Designing a nanobody against quinol monooxygenase YgiN

Target, YgiN from Pedobacter cryoconitis: MITYITKFQSDGAESSAALKSIFAELQKNTPLEPGCISYQVYTTENHPDLFYILEKWQSQQDFEGHLEVIRAGSYIEKASEYITEAIESIKLLEFN

Starting nanobody: QVQLVETGGGLVQPGGSLRLSCAASGFKFRMVDMGWARQVPGKGLEWVSYIDTDGDTYYQDSVKGRFTISRDNAKSTVYLQMNSLKPEDTAVYYCATLLRLSEDDVFRFSWGQGTQVTVSS

The predicted pose of the binder on its target:
């Protein structure tokens, strides 16, 4: 099982609304992709322009298949118009 | 839409130098990690160098000390300065938007048409 968390930082209601539109499409469609265990966008209570995506995949290969979908849809480039910090993506390991 | 255009390739003798340029458009360049990959004859694509949005640079072992990646966010351009070129550096060089998957592997989101670099006597 492969877990990634990705951070998106925006700076205003219009940019955040545009990101939410992108995220709504991804949250709807990504669970239908091969090997997707879960895909969820989070907002935060005190930071309205800060978003996280937590995603789990059966294998690294399945995650890389998802990256091909991201590439084909130009989602990184689209999101780049609405962020104020570089997209930060981190592979998470379970704490035991 | 998204466009990446590589220039600066050519024929050069061993030990020579070339500087590659990649003009980017259609996205907010300063917010995207960038890099160079190459298609070596008889081999698949391999990553060469990567520069993140903070300006930190990464290199494949075979080019460390010889190649320098840089970016100019005002011009939406990434560069690769290639010094001490060897025949094994002969390849088509592609500029790309990237995610680094491992020390020696990158995932390319978008890339250009490439520019040929030929190192030969």
């Amino acid at each position: 099982m492969i877990t990634y968390i990705t951070k998106f930082q925006s700076d205003g209601a219009e940019s955040s609304a545009a990101l939410k539109s992108i995220f709504a499409e991804l949250q709807k469609n990504t669970p239908l992709e091969p090997g997707c265990i879960s895909y969820q966008v989070y907002t935060t209570e005190n930071h309205p322009d800060l978003f996280y995506i937590l995603e789990k995949w059966q294998s690294q290969q399945d995650f890389e298949g998802h990256l091909e979908v991201i590439r084909a849809g130009s989602y990184i480039e689209k999101a780049s118009e609405y962020i104020t910090e570089a997209i930060e993506s981190i592979k998470l390991l379970e704490f035991n | 839409q998204v466009q990446l255009v590589e220039t600066g390739g050519g024929l050069v003798q061993p030990g020579g130098s070339l500087r590659l340029s990649c003009a980017a458009s259609g996205f907010k360049f300063r917010m995207v990690d960038m890099g160079w990959a190459r298609q070596v004859p008889g081999k698949g694509l391999e990553w060469v160098s990567y520069i993140d949005t903070d300006g930190d640079t990464y290199y494949q072992d075979s080019v460390k000390g010889r190649f320098t990646i840089s970016r100019d966010n005002a011009k939406s351009t990434v560069y690769l300065q290639m010094n001490s070129l060897k025949p094994e550096d002969t390849a088509v060089y592609y500029c790309a938007t990237l995610l680094r998957l491992s020390e020696d592997d990158v995932f390319r989101f978008s890339w250009g048409q490439g520019t040929q670099v030929t190192v030969s006597s």

The target site combines a helical surface, where nonpolar Leu67, Ile70 and Ile76 lie among charged Arg71, Glu77 and Glu81, with a loop from Ile83 to Ile87 and neighboring strands. The binder's CDR3 loop faces the helical surface, while CDR1 and CDR2 reach the target loop. Residues are numbered sequentially along each chain, without an antibody numbering scheme. Every structure and every effect on binding described here is computed, not measured.

Trial 1. What does S110L in CDR3 do?

Prediction: It is predicted to be deleterious. Binder Ser110 hydrogen-bonds to target Glu77, and the variant has no reliably modelled binding position. Leucine lacks the hydroxyl for that bond, which may explain the loss.

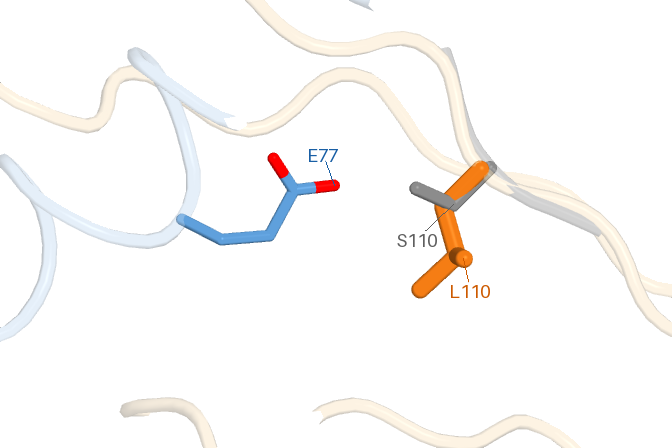
S110L laid onto the earlier pose near target Glu77, with the old side chain gray, the new one orange and target residues blue. In every panel, a dashed line is a polar contact in that particular model; the text counts only contacts that most of the models share.

Trial 2. How do G26K in CDR1 and F109Y in CDR3 fare?

Prediction: The pair is inferior by the score. Binder Gly26 only grazes target Glu81, whereas Phe109 rests against target Leu67, Ile70, Arg71 and Ile76. An added hydroxyl may suit that largely nonpolar patch poorly, but the variant's placement is uncertain and either edit could be responsible.

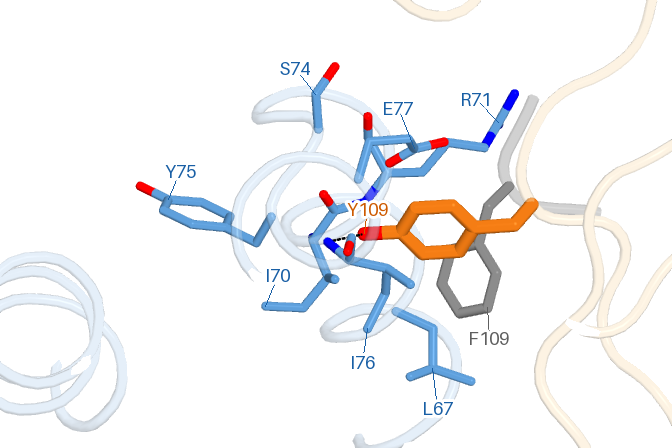
F109Y beside target Leu67, Ile70, Arg71 and Ile76.

Trial 3. What follows from K28Q in CDR1 with F107D in CDR3?

Prediction: These edits are predicted to be deleterious. Binder Lys28 hydrogen-bonds to target Ser80, Glu81 and Ile83, and Phe107 covers target Leu67, Glu68 and Arg71. No dependable pose emerges. Both edits make the binder more negative, plausibly a handicap near glutamates.

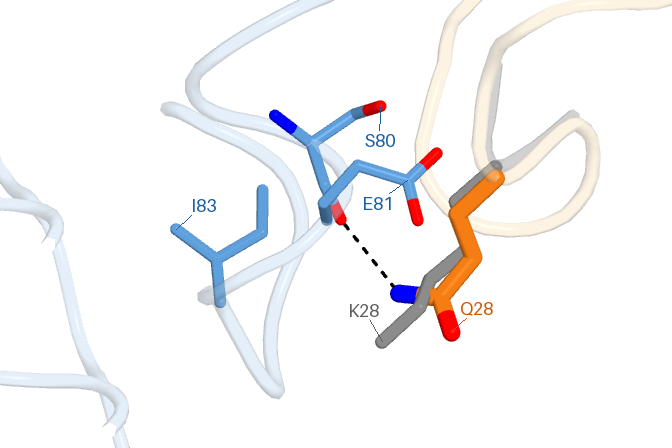
K28Q with target Ser80, Glu81 and Ile83.

Trial 4. How does F27L in CDR1 with T53Q in CDR2 compare?

Prediction: It is far inferior by the score. Binder Phe27 lies against target Glu77, and Thr53 against target Ala86. Losing a ring and lengthening a small side chain could each spoil the fit, but the new contacts are too uncertain to tell.

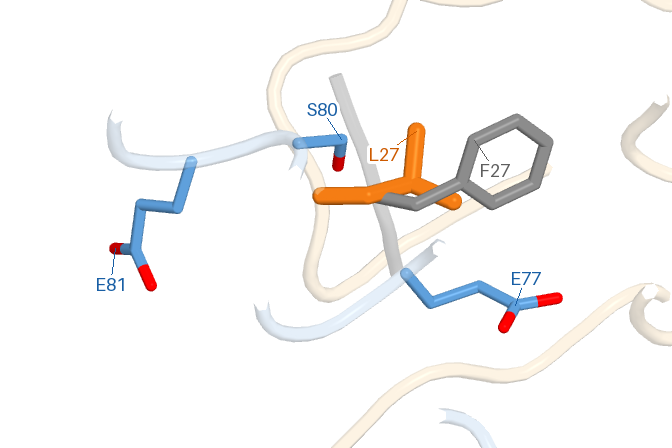
F27L near target Glu77, Ser80 and Glu81.

Trial 5. What happens with F107H and F109W in CDR3?

Prediction: The combination is predicted to be deleterious. Both binder phenylalanines touch target Leu67 and Arg71, and the variant cannot be placed with confidence. Histidine's polarity or tryptophan's bulk may be the obstacle.

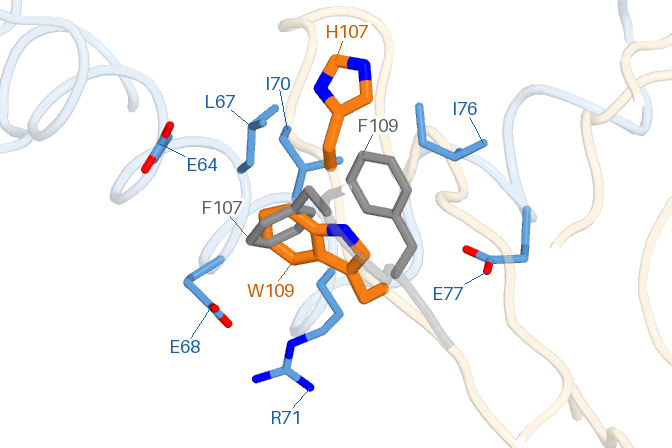
F107H and F109W laid onto the earlier pose near target Leu67, Ile70 and Arg71.

Trial 6. What is the effect of M31E in CDR1 with F107L in CDR3?

Prediction: It is predicted to be strongly deleterious. Binder Met31 lies along target Ile83, Thr84 and Glu85, where a glutamate could meet charge repulsion. Leucine also removes the binder's ring beside target Leu67. Without a trustworthy pose, both explanations remain tentative.

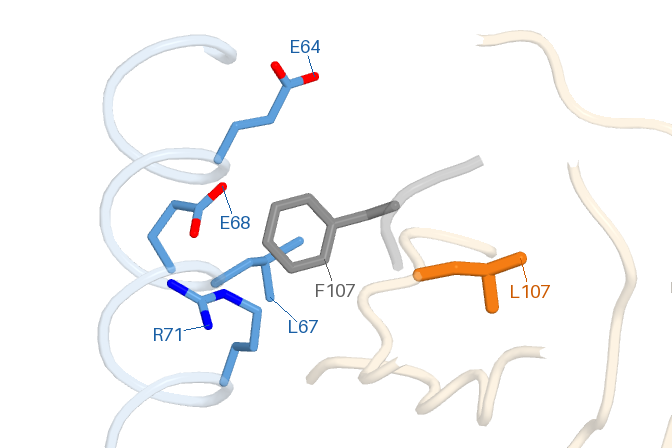
F107L laid onto the earlier pose near target Leu67, Glu68 and Arg71.

Trial 7. How do F27L in CDR1 and F109L in CDR3 fare together?

Prediction: They are predicted to be neutral and are not kept. Binder Leu27 still touches target Glu77, while Leu109 meets only target Ile76 and Glu77. Binder Leu101 shifts from target Glu64 to Leu67, and binder Arg108 gains a backbone hydrogen bond to target Arg71. Neither ring seems indispensable, perhaps because these adjustments compensate.

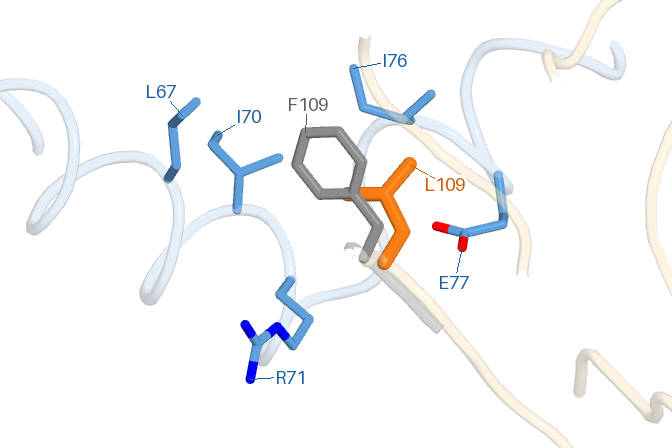
F109L among target Leu67, Ile70, Arg71, Ile76 and Glu77.

Trial 8. What do G26V in CDR1 and T97V in CDR3 do?

Prediction: The variant is inferior by the score. Binder Thr97 hydrogen-bonds to target Glu77, which the similarly shaped valine side chain cannot do. Replacing the flexible glycine near target Glu81 could also strain CDR1, and the pose is unresolved.

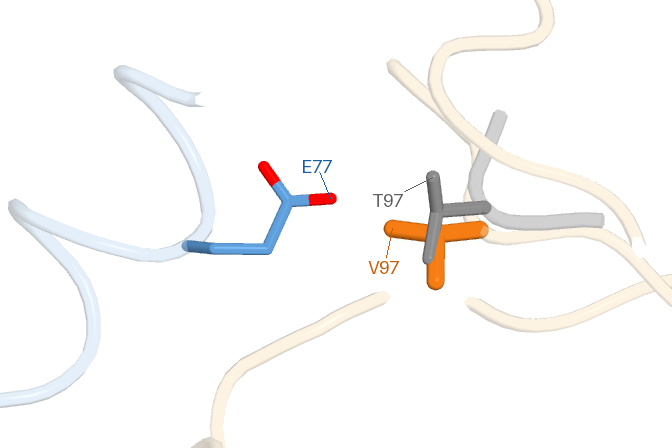
T97V beside target Glu77.

Trial 9. What does M31R in CDR1 do alone?

Prediction: It is predicted to be deleterious. Methionine's contacts with target Ile83, Thr84 and Glu85 give way to an uncertain pose. Despite the nearby acid, this spot appears to prefer nonpolar packing to a long, positive side chain.

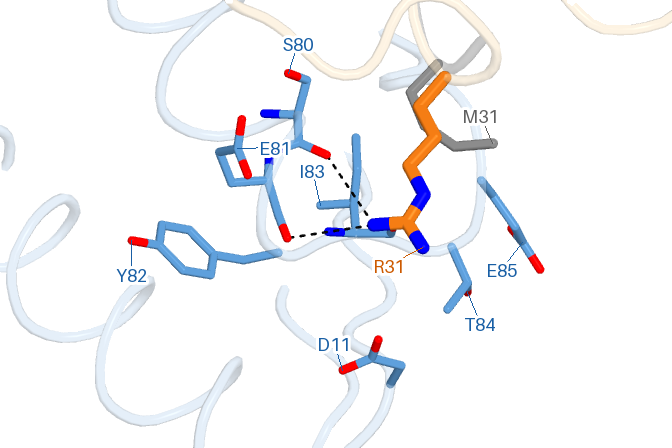
M31R near target Ile83, Thr84 and Glu85.

Trial 10. What does M31V in CDR1 do alone?

Prediction: It is predicted to be beneficial and gives the best design so far. Binder Val31 keeps methionine's loop contacts and adds target Ser80, suggesting that a compact nonpolar group fits well here. Binder Arg108 gains a backbone hydrogen bond to target Arg71, while Phe109 leaves target Leu67.

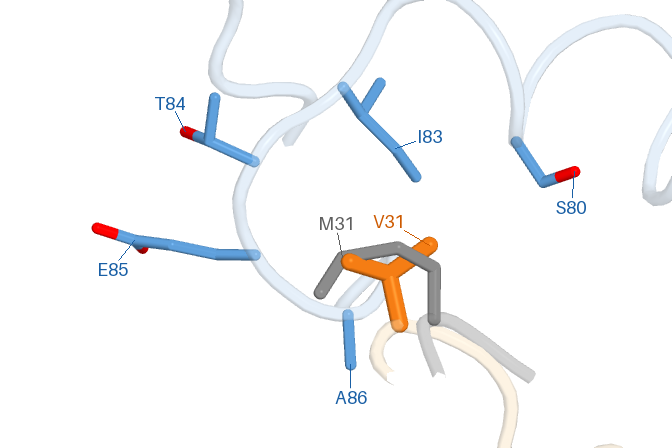
M31V with target Ser80, Ile83, Thr84 and Glu85.

Trial 11. What follows from R100V and F109S in CDR3?

Prediction: The pair is far superior by the score, and both edits carry forward. Binder Ser109 gives up target Ile70 and Arg71, keeps Ile76 and hydrogen-bonds to Glu77. Binder Val100 brushes target Ser89, whereas arginine had no stable contact.

Nearby, binder Leu99 moves from target Leu67 to Ile76, Ile87 and Ser89, binder Phe107 leaves target Glu68, and binder Asp105 no longer sits close to the like-charged target Glu64. The gain may reflect this broader rearrangement, and neither edit can be credited alone.

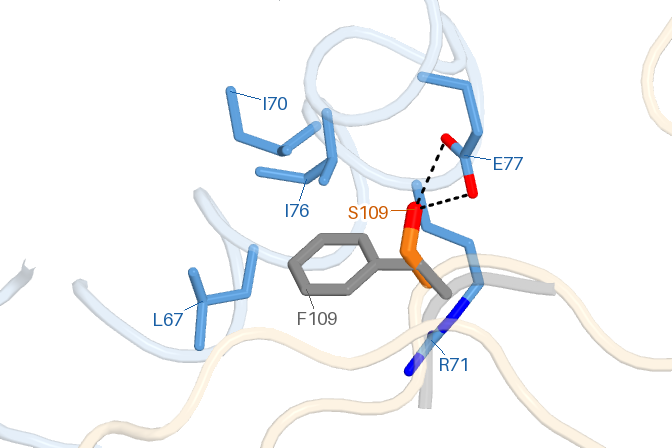
F109S beside target Ile70, Arg71, Ile76 and Glu77.

Trial 12. How do V31I in CDR1 and L99M in CDR3 compare with the best design so far?

Prediction: They are inferior by the score. Both residues retain their predecessors' partners, and binder Phe107 adds target Ile70. The contacts do not explain the decline.

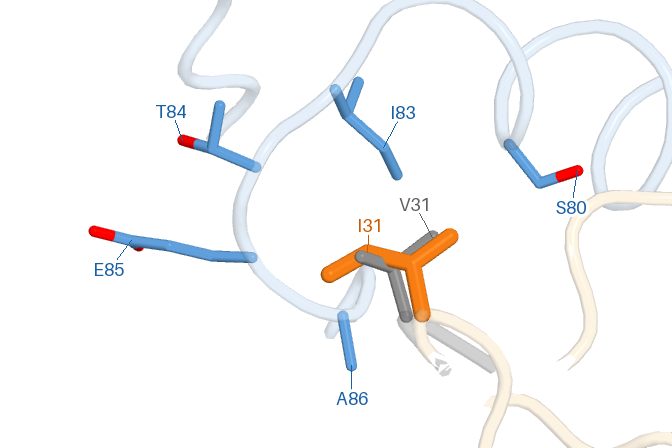
V31I with target Ser80, Ile83, Thr84 and Glu85.

Trial 13. What happens with K28N in CDR1 and R108L in CDR3?

Prediction: Together they are predicted to be beneficial, and both are kept. Binder Asn28 preserves the contacts with target Ser80 and Glu81, trading a hydrogen bond to the Ile83 backbone for one to the Ser80 backbone. Binder Leu108 retains the backbone bond to target Arg71, and Phe107 gains target Ile70. Removing a positive charge near Arg71 might help, although the edits are not separated.

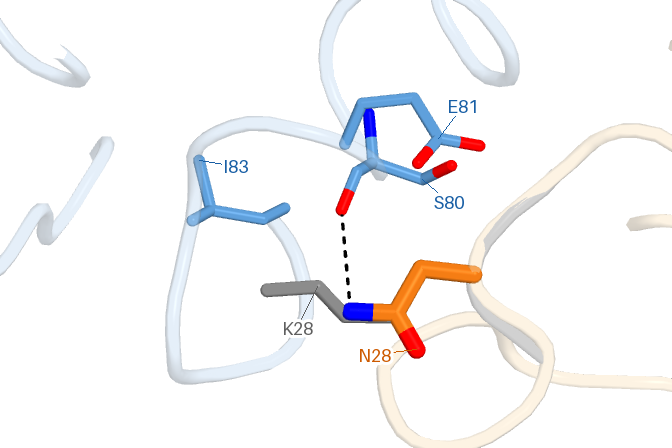
K28N near target Ser80, Glu81 and Ile83.

Trial 14. What is the effect of L99V and F107E in CDR3?

Prediction: They are predicted to be strongly deleterious. The shorter binder Val99 keeps target Ile76 but loses Ile87 and Ser89. Binder Glu107 forms a salt bridge with target Arg71, yet loses Ile70 and approaches negative Glu64. Binder Ser109 also leaves target Ile76. Lost packing and repulsion probably outweigh the salt bridge.

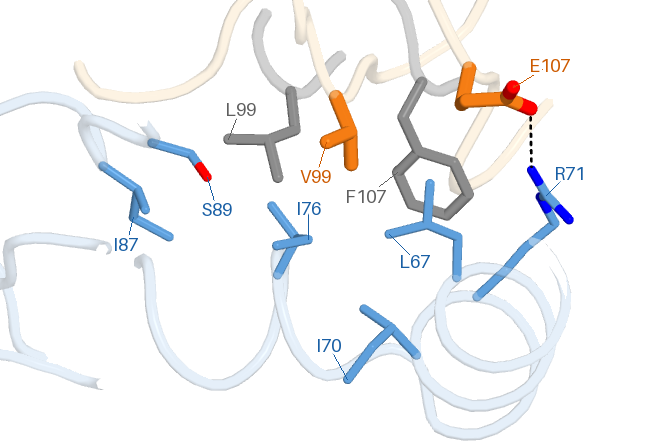
L99V and F107E among target Leu67, Arg71, Ile76, Ile87 and Ser89.

Trial 15. How do L99R and L101T in CDR3 fare?

Prediction: By the score, they are inferior. Binder Arg99 keeps target Ile76, exchanges Ile87 for Leu67 and hydrogen-bonds to Ser89. Binder Thr101 still touches target Tyr4, and binder Ser102 gains contacts along target Ser89 to Lys91. However, binder Phe107 loses target Ile70 and Arg71, and binder Asn28 loses packing against target Glu81. The new hydrogen bonds apparently do not repay those losses.

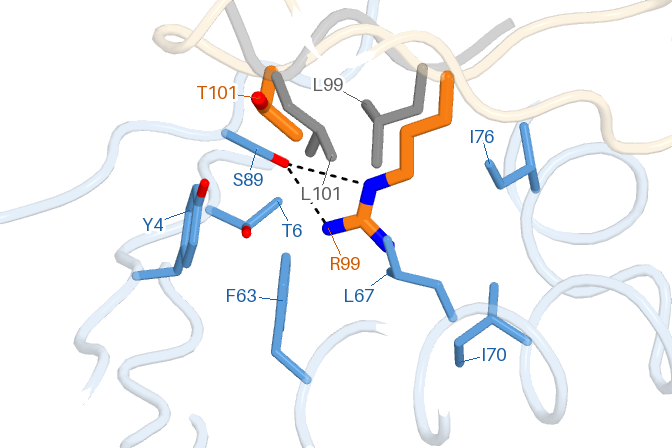
L99R and L101T near target Tyr4, Leu67, Ile76 and Ser89.

Trial 16. What do N28K in CDR1 and L98I in CDR3 do?

Prediction: The pair is predicted to be neutral and is set aside. Binder Lys28 recovers its bond to the target Ile83 backbone while still holding Ser80 and Glu81. Binder Ile98 loses leucine's faint contact with target Ile76. Position 28 may tolerate either residue because its own backbone bonds persist.

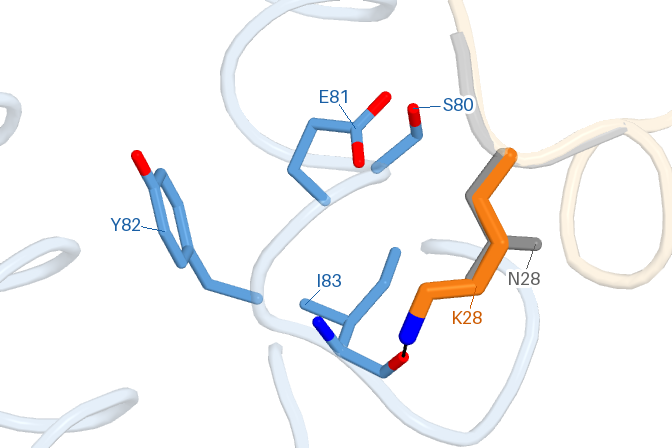
N28K with target Ser80, Glu81, Tyr82 and Ile83.

Trial 17. What follows from V31M in CDR1?

Prediction: This reversal is predicted to be neutral, so valine stays. Methionine touches the same target residues, and binder Thr97 adds packing against target Glu77. Valine's earlier advantage seems to depend on the surrounding sequence.

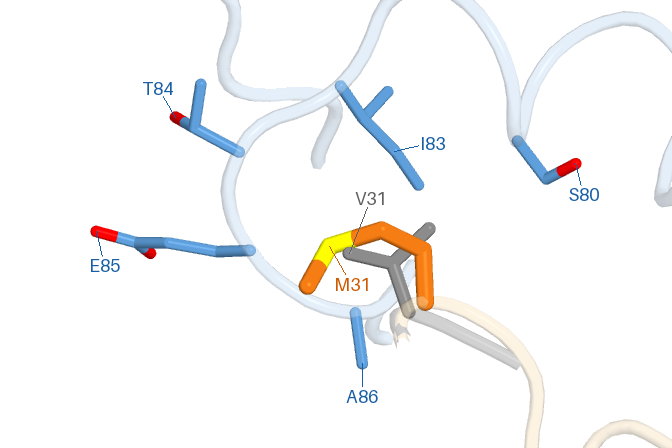
V31M beside target Ser80, Ile83, Thr84 and Glu85.

Trial 18. How do D33H in CDR1 and L98V in CDR3 compare?

Prediction: They are predicted to be neutral and are not adopted. Binder His33 rests on target Ala86, which aspartate only skimmed. Binder Val98 loses a marginal contact with target Ile76, and Phe107 loses target Ile70. These small changes may cancel.

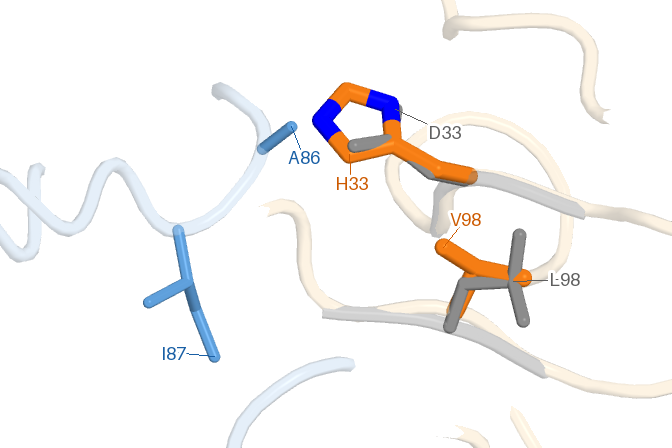
D33H and L98V near target Ala86 and Ile87.

The overall best design comes from trial 13 and carries K28N, M31V, R100V, R108L and F109S. It is far superior to the start by the score, and its interface is modelled with confidence.

Final nanobody: QVQLVETGGGLVQPGGSLRLSCAASGFNFRVVDMGWARQVPGKGLEWVSYIDTDGDTYYQDSVKGRFTISRDNAKSTVYLQMNSLKPEDTAVYYCATLLVLSEDDVFLSSWGQGTQVTVSS

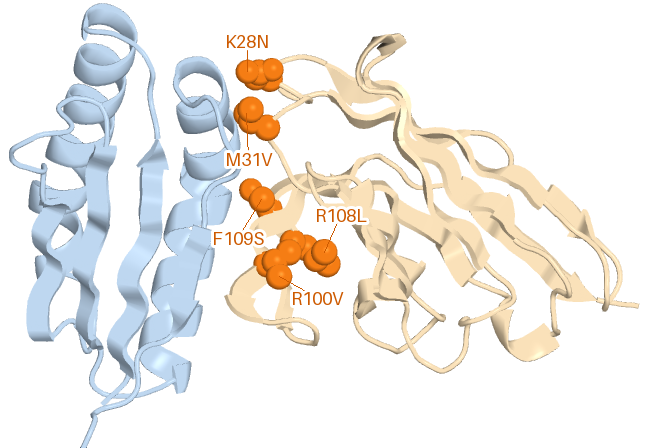
The final complex, with the target pale blue, the binder pale orange and side chains that differ from the start as orange spheres.

The predictions favor a binder that surrounds target Glu77 with small hydroxyl side chains, here Thr97, Ser109 and Ser110. Beside them, they favor nonpolar packing from binder Leu99 on target Ile76 and Ile87, and from binder Phe107 on target Leu67, Ile70 and Arg71. Backbone hydrogen bonds link binder Leu108 to target Arg71, and asparagine or lysine at binder position 28 to target Ser80 and Glu81. Binder position 31 suits valine, or methionine in the final context, although nonpolar character alone is no guarantee.

The predictions disfavor charge at binder position 31 and leucine at 110. With less certainty, because the edits come in pairs, they also discourage replacing binder Thr53, Thr97, Leu99 or Phe107, enlarging position 109, and giving up nonpolar packing merely to add a salt bridge.